The target was a nucleotidyltransferase family protein from Alphaproteobacteria.

Target sequence: MDQHLPALATASLAEQQQALAGIVLADPDLSAIVDLIADQDLPDGWLVAGAIYQTVWNRIAGHRRQTGIKDYDVIYFDPDTSYEAEDRVIRRMEAACRPLGLAVEVRNQARVHLWYEERFGFPIAPLTSSAESLLFYASTTHSVGVRRNAAGGLDMLAPYGLADVFAMHLRPNRLRPNGPSHDAKARRCLVTWPMLTVEWW

Starting nanobody (both chains numbered sequentially): QVQLVEYGGGSVQAGGYLRLSCVASGSFSSIYAVGWYRQAPGKERELVASILSNGSTKYADSVKGRFTISRDNAKNTVYLQMNSLKPEDTAVYYCAALVLRGKGRTYWGQGTQVTVSS

Predicted complex (target, then binder):
Amino acid sequence: MDQHLPALATASLAEQQQALAGIVLADPDLSAIVDLIADQDLPDGWLVAGAIYQTVWNRIAGHRRQTGIKDYDVIYFDPDTSYEAEDRVIRRMEAACRPLGLAVEVRNQARVHLWYEERFGFPIAPLTSSAESLLFYASTTHSVGVRRNAAGGLDMLAPYGLADVFAMHLRPNRLRPNGPSHDAKARRCLVTWPMLTVEWW
Amino acid sequence: QVQLVEYGGGSVQAGGYLRLSCVASGSFSSIYAVGWYRQAPGKERELVASILSNGSTKYADSVKGRFTISRDNAKNTVYLQMNSLKPEDTAVYYCAALVLRGKGRTYWGQGTQVTVSS
Repeated sequence: MDQHLPALATASLAEQQQALAGIVLADPDLSAIVDLIADQDLPDGWLVAGAIYQTVWNRIAGHRRQTGIKDYDVIYFDPDTSYEAEDRVIRRMEAACRPLGLAVEVRNQARVHLWYEERFGFPIAPLTSSAESLLFYASTTHSVGVRRNAAGGLDMLAPYGLADVFAMHLRPNRLRPNGPSHDAKARRCLVTWPMLTVEWW
Repeated sequence: QVQLVEYGGGSVQAGGYLRLSCVASGSFSSIYAVGWYRQAPGKERELVASILSNGSTKYADSVKGRFTISRDNAKNTVYLQMNSLKPEDTAVYYCAALVLRGKGRTYWGQGTQVTVSS
């Protein structure tokens, strides 16, 4: 059990970022995906959300490191919004992930507005960057991203900070009508991490 | 460019063992990960085991406790030790390698047959 990790909920952002970077770089699956994103030279490419905070929660809970982690969410931003361009990136990433034994989900953030309304029931304006998409995730707790930087460490996106990740607290994002998505995701997360606290919609 | 050749396939009786080798030509240090896959006739190719350059391993549930993946960097070789073989392990076994050189390239071997008789 890593008992020091929950105490980081009240630490500085810099301390929280250092701890998260250590977790990501020590995890063979997370580190492999961030290496692959850099090697693929994906424009504005990031590993985001699920696998990142779930790995932290597995460490806090004393679970096996991959408990509840089904796939790895990768985002990028390319103004070529054609279906065919995104499909080529998806296929290339999936092929590269086969020797890793990992399932990856890859999405061009420049295309999100083209399918968002059908999936979530309301339209959105086109995004302008990968970082912008994290502003609107259904739970602010989930809005985390990492990538390799030129120095060999990690760049991070955490527009709502990292305190809720280390506190194991799920907080809804009220910038959009996220109630159904937030509450459903929180219920699923509670099955694997019953110690989570949830702010319900 | 990396080429992969599998060795060590053959026929054994159930309960037996085999060790497969995946030998890489080219710089083994450029290989980030190696995975073993298998494909039985009429079935989809499935992951059996994988090993990263840092030694981390993963296994399919169907082979956990029976199969062990390992690597020998001096010999440019990844091994799959297969113990307690069952007839359902009968397949062509392939190795696949991921090389990180500016777009992540995957290379496949041509495969080696493993046949387990009851």

All structures and binding effects described here were computed, not measured.

## Round 1

K58G+G102E was predicted to bind far worse than the starting nanobody. In CDR2, K58 had formed a salt bridge with target D29 and a hydrogen bond to the backbone of target G101, neither of which a glycine side chain can supply. In CDR3, G102 had grazed target D39, so glutamate risked charge repulsion. The variant could not be placed reliably, and either mutation may have been responsible.

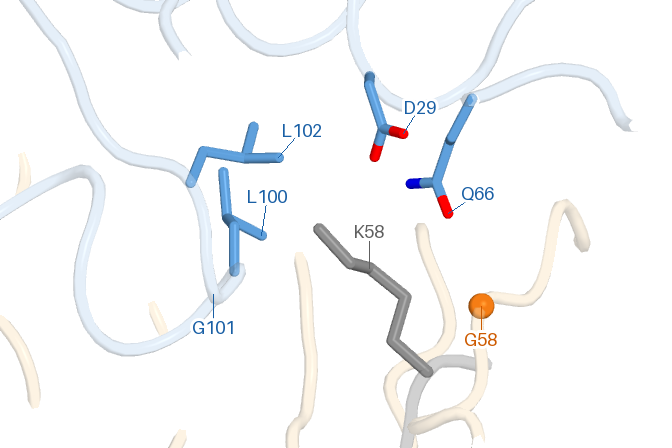
K58G near target D29 and G101, with the old side chain in gray, the new one in orange and target residues in blue. Throughout, dashed lines are the polar contacts of just the one model drawn; only those that persist from model to model count as bonds in the text.

## Round 2

Computed binding went down with K103R+T106V, both in CDR3. The backbone of K103 had hydrogen-bonded to target D39 and Q40, while T106 had bonded to the backbone of target A95 and rested against P99. Arginine preserves the charge, but valine lacks threonine's hydroxyl, a possible cost. The variant's position was uncertain, and the starting design was retained.

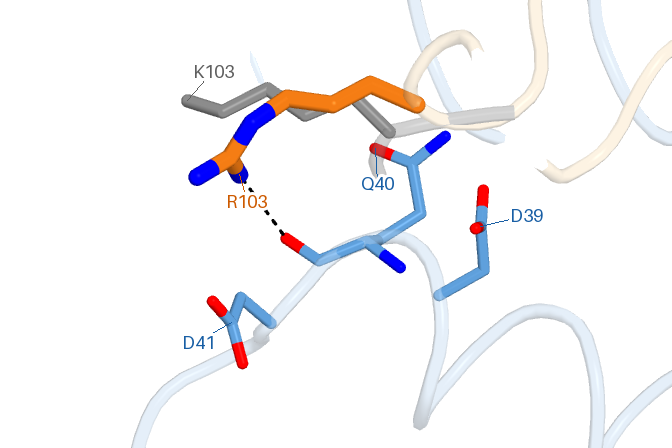
K103R beside target D39, Q40 and D41.

## Round 3

Y32K+N54E was expected to enhance affinity greatly and became the best design so far. In CDR1, Y32 had contacted target A32, D35 and L100 and hydrogen-bonded to D35; lysine kept only the A32 contact. In CDR2, N54 had lacked a steady partner, whereas E54 lay against target P28.

Binder A33 and L52 also gained contact with target L100, and binder K58 reached target L102 while losing its bond to the target G101 backbone. CDR2 may have seated more snugly, but these shifts did not clearly explain so large a gain or assign it to either mutation.

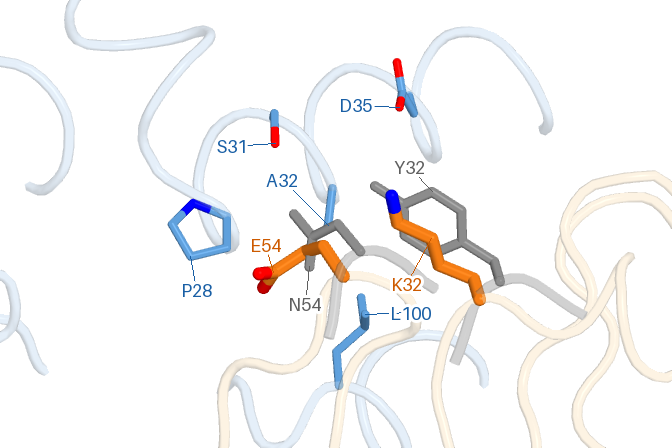
Y32K+N54E with target P28, A32, D35 and L100.

## Round 4

E54G+R105I underperformed the round 3 design in silico by a wide margin and yielded no dependable complex. Glycine removed the CDR2 side chain that had met target P28. R105 in CDR3 had no steady target contact, although isoleucine could have altered the loop's shape or weakened its attraction to nearby acidic residues.

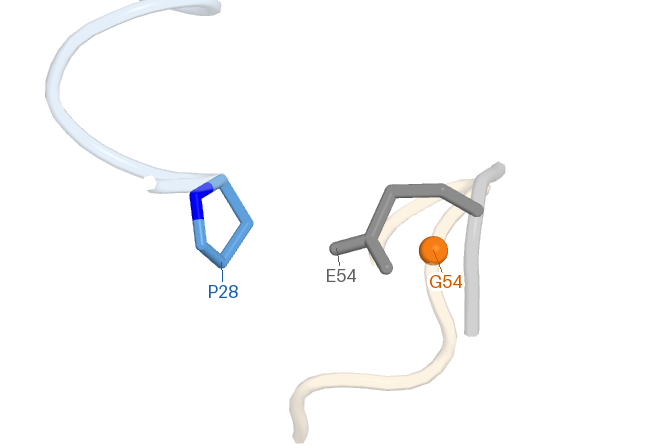
E54G next to target P28.

## Round 5

K103R+T106F was predicted to diminish binding sharply, and its binding mode was unresolved. The backbone bonds from binder K103 to target D39 and Q40 were again at stake, as were T106's contacts with target A95 and P99. Like valine in round 2, phenylalanine has no hydroxyl, and it is much bulkier. Both variants carried K103R, however, so the loss could not be pinned on position 106.

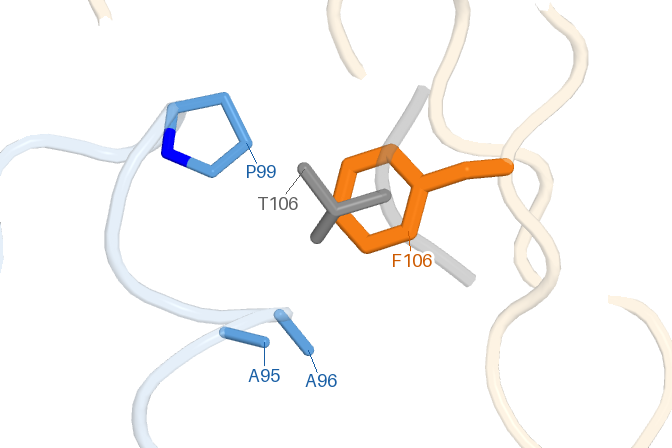
T106F near target A95, A96 and P99.

## Round 6

With L52Y alone, computed binding fell, and the round 3 design was kept. The CDR2 tyrosine preserved leucine's contacts with target P28 and L100 and added a hydrogen bond to target D29, while binder K32 gained a salt bridge with target D35. However, binder A33 lost contact with target P99 and L100, and binder K58 with target G101. In this background, accommodating the larger ring may have cost more than the new bonds returned.

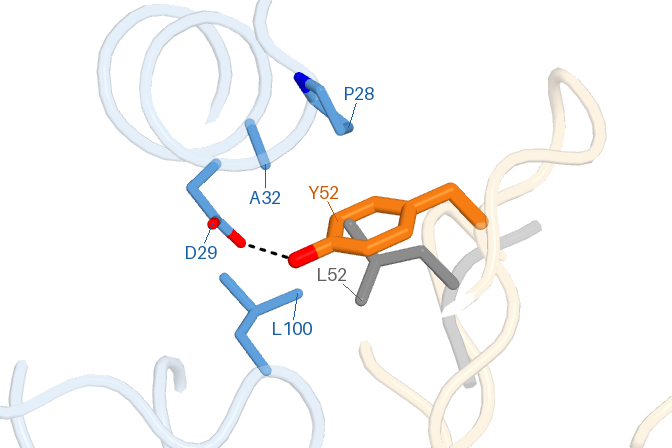
L52Y among target P28, D29, A32 and L100.

## Round 7

G102A+G104Y was expected to reduce affinity substantially. Binder G102 had only brushed target D39, whereas the G104 backbone had hydrogen-bonded to it. No reliable placement emerged for the variant. Glycine permits close approach and unusual backbone angles, so added side chains may have crowded the target helix or distorted this CDR3 turn.

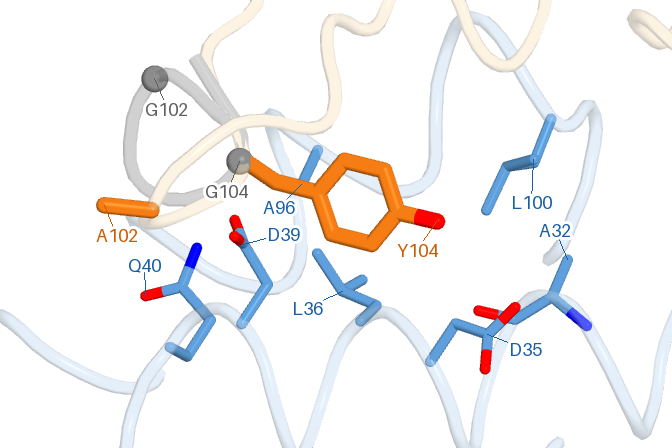
G102A+G104Y laid onto the earlier design's pose, near target L36, D39 and Q40.

## Round 8

V34I+S50K was predicted to bind much worse and could not be positioned with confidence. V34 in CDR1 had lightly touched target P99, and S50 in CDR2 had skimmed target P99, L100 and G101. Both replacements were larger, and lysine may have been hard to fit against this uncharged stretch.

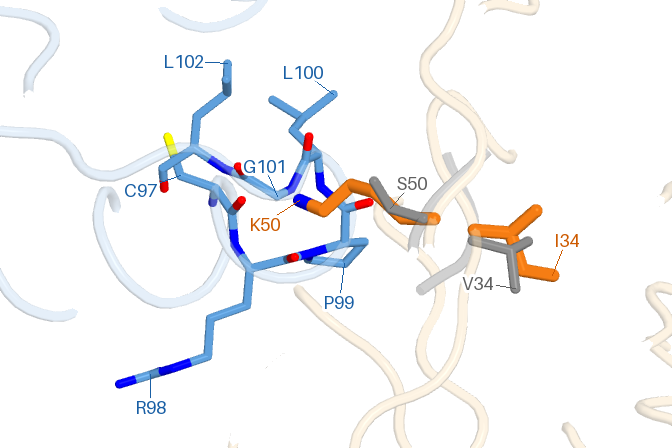
V34I+S50K laid onto the earlier design's pose, near target P99, L100 and G101.

## Round 9

R101G outperformed the round 3 design in silico and was carried forward. In that design, the CDR3 arginine had made only marginal contact with target D39, despite their opposite charges. Glycine hydrogen-bonded to D39 through its backbone, and binder K32 formed a salt bridge with target D35. A more flexible loop probably presented its backbone to the aspartate more easily.

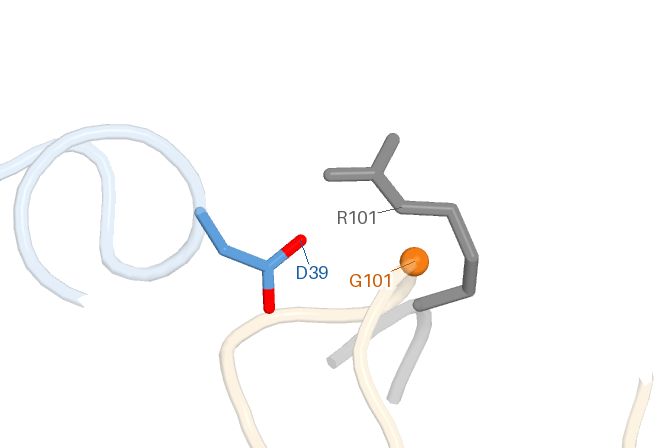
R101G beside target D39.

## Round 10

Computed binding dropped steeply with L98V+G101N, leaving the complex poorly defined. Binder L98 in CDR3 had nestled against target A96, P99 and L100, a hydrophobic patch that the shorter valine might not reach. Asparagine could also have restricted the backbone geometry that let binder G101 bond to target D39.

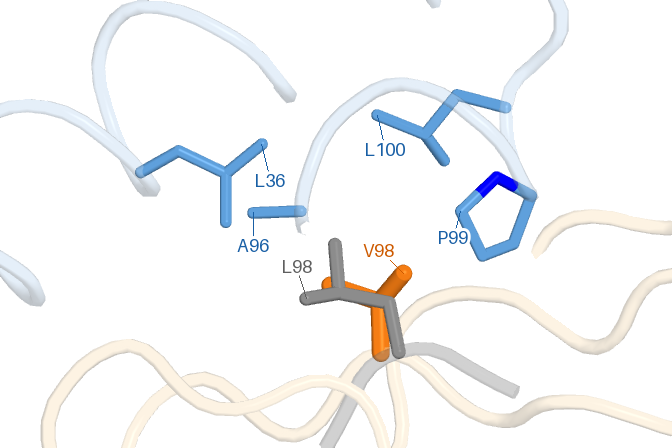
L98V facing target L36, A96, P99 and L100.

## Round 11

L52Y+K103G was predicted to boost binding and replaced the round 9 design as the best so far. As in round 6, Y52 kept the contacts with target P28 and L100 and hydrogen-bonded to target D29. Binder G103 retained lysine's backbone bond to target D39 but not the one to Q40.

New hydrogen bonds joined binder K32 to target S31, framework Y37 to target R98, and binder S50 to the target P99 backbone. Binder A33 lost contact with target P99 and L100, and framework L47 with target G101. Because L52Y alone had underperformed earlier, either K103G supplied the gain or the glycine-rich CDR3 allowed the tyrosine to fit better.

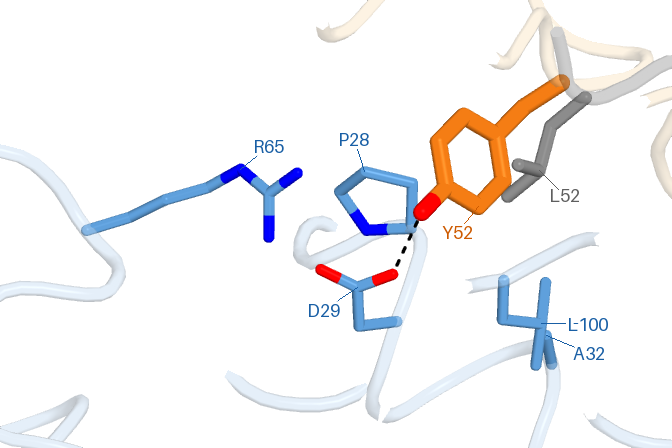
L52Y with target P28, D29 and L100.

## Round 12

G35S+G103Y underperformed the round 11 design in silico. In CDR1, serine turned a faint contact with target P99 into a hydrogen bond to its backbone. Binder Y103 kept the backbone bond to target D39 and also bonded to and leaned on Q40. Framework Y37, however, shifted toward target P99 and lost its side-chain contacts with target R98, and binder S50 lost its bond to P99. The new contacts apparently did not make up for those displaced.

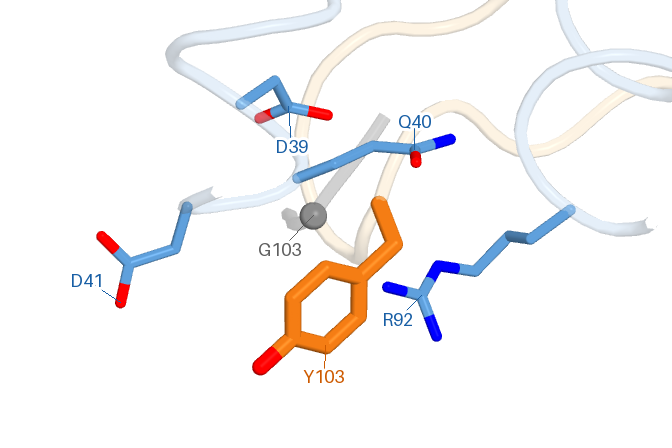
G103Y near target D39, Q40 and R92.

## Round 13

S56K+G104R was predicted to diminish binding severely, with no trustworthy placement. S56 in CDR2 had been at the fringe of target P28, while the binder G104 backbone had bonded to target D39 and Q40. Arginine complements aspartate in charge, but, like tyrosine in round 7, may have been too large here. Neither round tested position 104 alone.

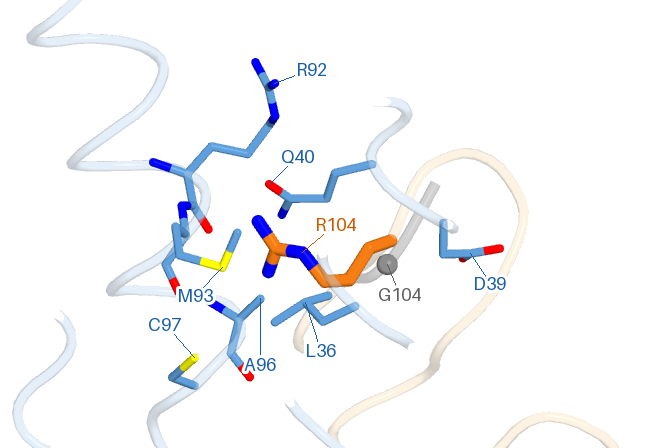
G104R laid onto the earlier design's pose, near target L36, D39, Q40 and R92.

## Round 14

A large reduction in affinity was expected for K32S+G103K. Binder K32 had provided a hydrogen bond to target S31, contact with A32 and a salt bridge with D35; the short, neutral serine made no steady contact. The backbone of binder K103 bonded to target D39 and Q40, but framework Y37 lost a bond to target R98. Stripping away K32's interactions was a plausible cause, although the mutations were not separated.

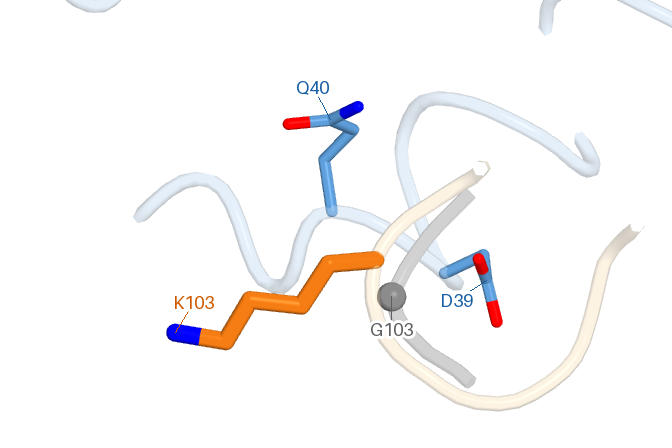
G103K beside target D39 and Q40.

## Round 15

L98H alone was predicted to bind far worse, and its pose was indeterminate. Binder L98 had sat against target A96 and L100. Histidine's flat, polar ring was probably a poor match for this nonpolar surface.

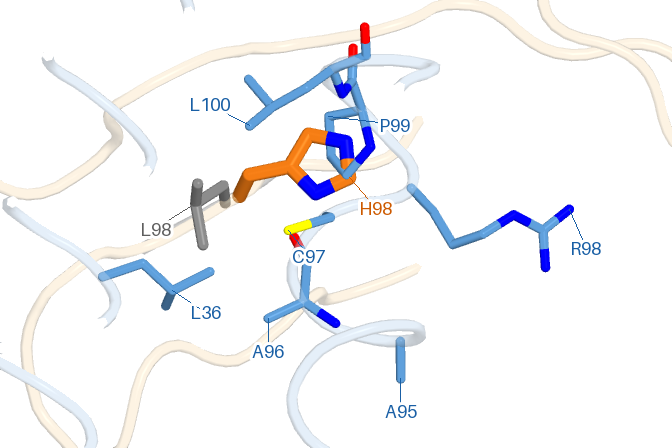
L98H laid onto the earlier design's pose, near target L36, A96, P99 and L100.

## Round 16

Computed binding went down with L98I+G102S. Binder I98 still touched target L100 but traded A96 for L36 and P99. Binder S102 merely grazed target D39, to which glycine's backbone had bonded. Binder L100 also lost contact with target L36, and framework Y37 lost a bond to target R98. Isoleucine's different branching, serine's reduced flexibility or both may have unsettled CDR3.

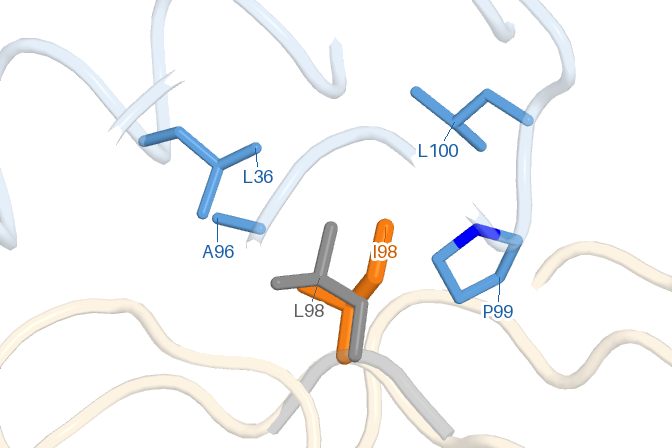
L98I among target L36, A96, P99 and L100.

## What the predictions favored

The best design overall came from round 11. It carried Y32K+L52Y+N54E+R101G+K103G and was predicted to bind far better than the starting nanobody, with a confidently modelled interface.

Final sequence: QVQLVEYGGGSVQAGGYLRLSCVASGSFSSIKAVGWYRQAPGKERELVASIYSEGSTKYADSVKGRFTISRDNAKNTVYLQMNSLKPEDTAVYYCAALVLGGGGRTYWGQGTQVTVSS

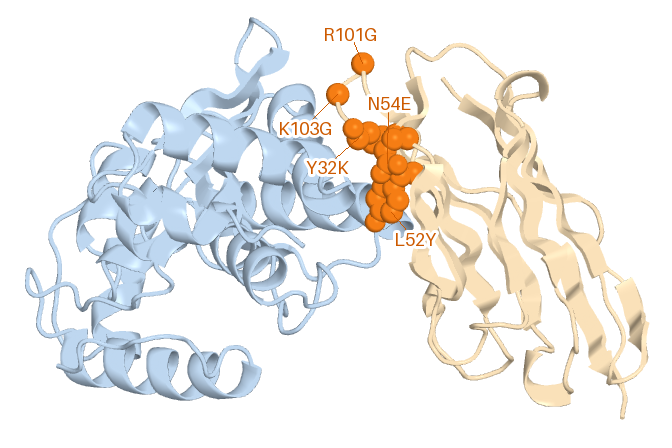
The final complex, with the target in pale blue, the binder in pale orange and side chains that differ from the start as orange spheres.

The predictions favored lysines at binder positions 32 and 58, paired with target D35 and D29, and glycines at binder positions 101–104, whose backbone bonded to target D39 and Q40. Leucine suited binder position 98, against target A96 and L100, while binder L100, never varied, covered target L36. Binder Y52 spanned target P28, D29 and L100, but was favored only alongside the glycine-rich loop; E54 arrived with K32 and was never tested alone. Framework Y37 and W108 held target R98, and the small polar binder residues S50 and T106 bonded to the target backbone at P99 and A96.

The predictions argued against polar replacement of binder L98 and, less directly because the mutations came in pairs, against removing either lysine, adding side chains to the glycine run or losing the T106 hydroxyl. New contacts were not enough when they displaced existing ones around target R98, P99 and L100.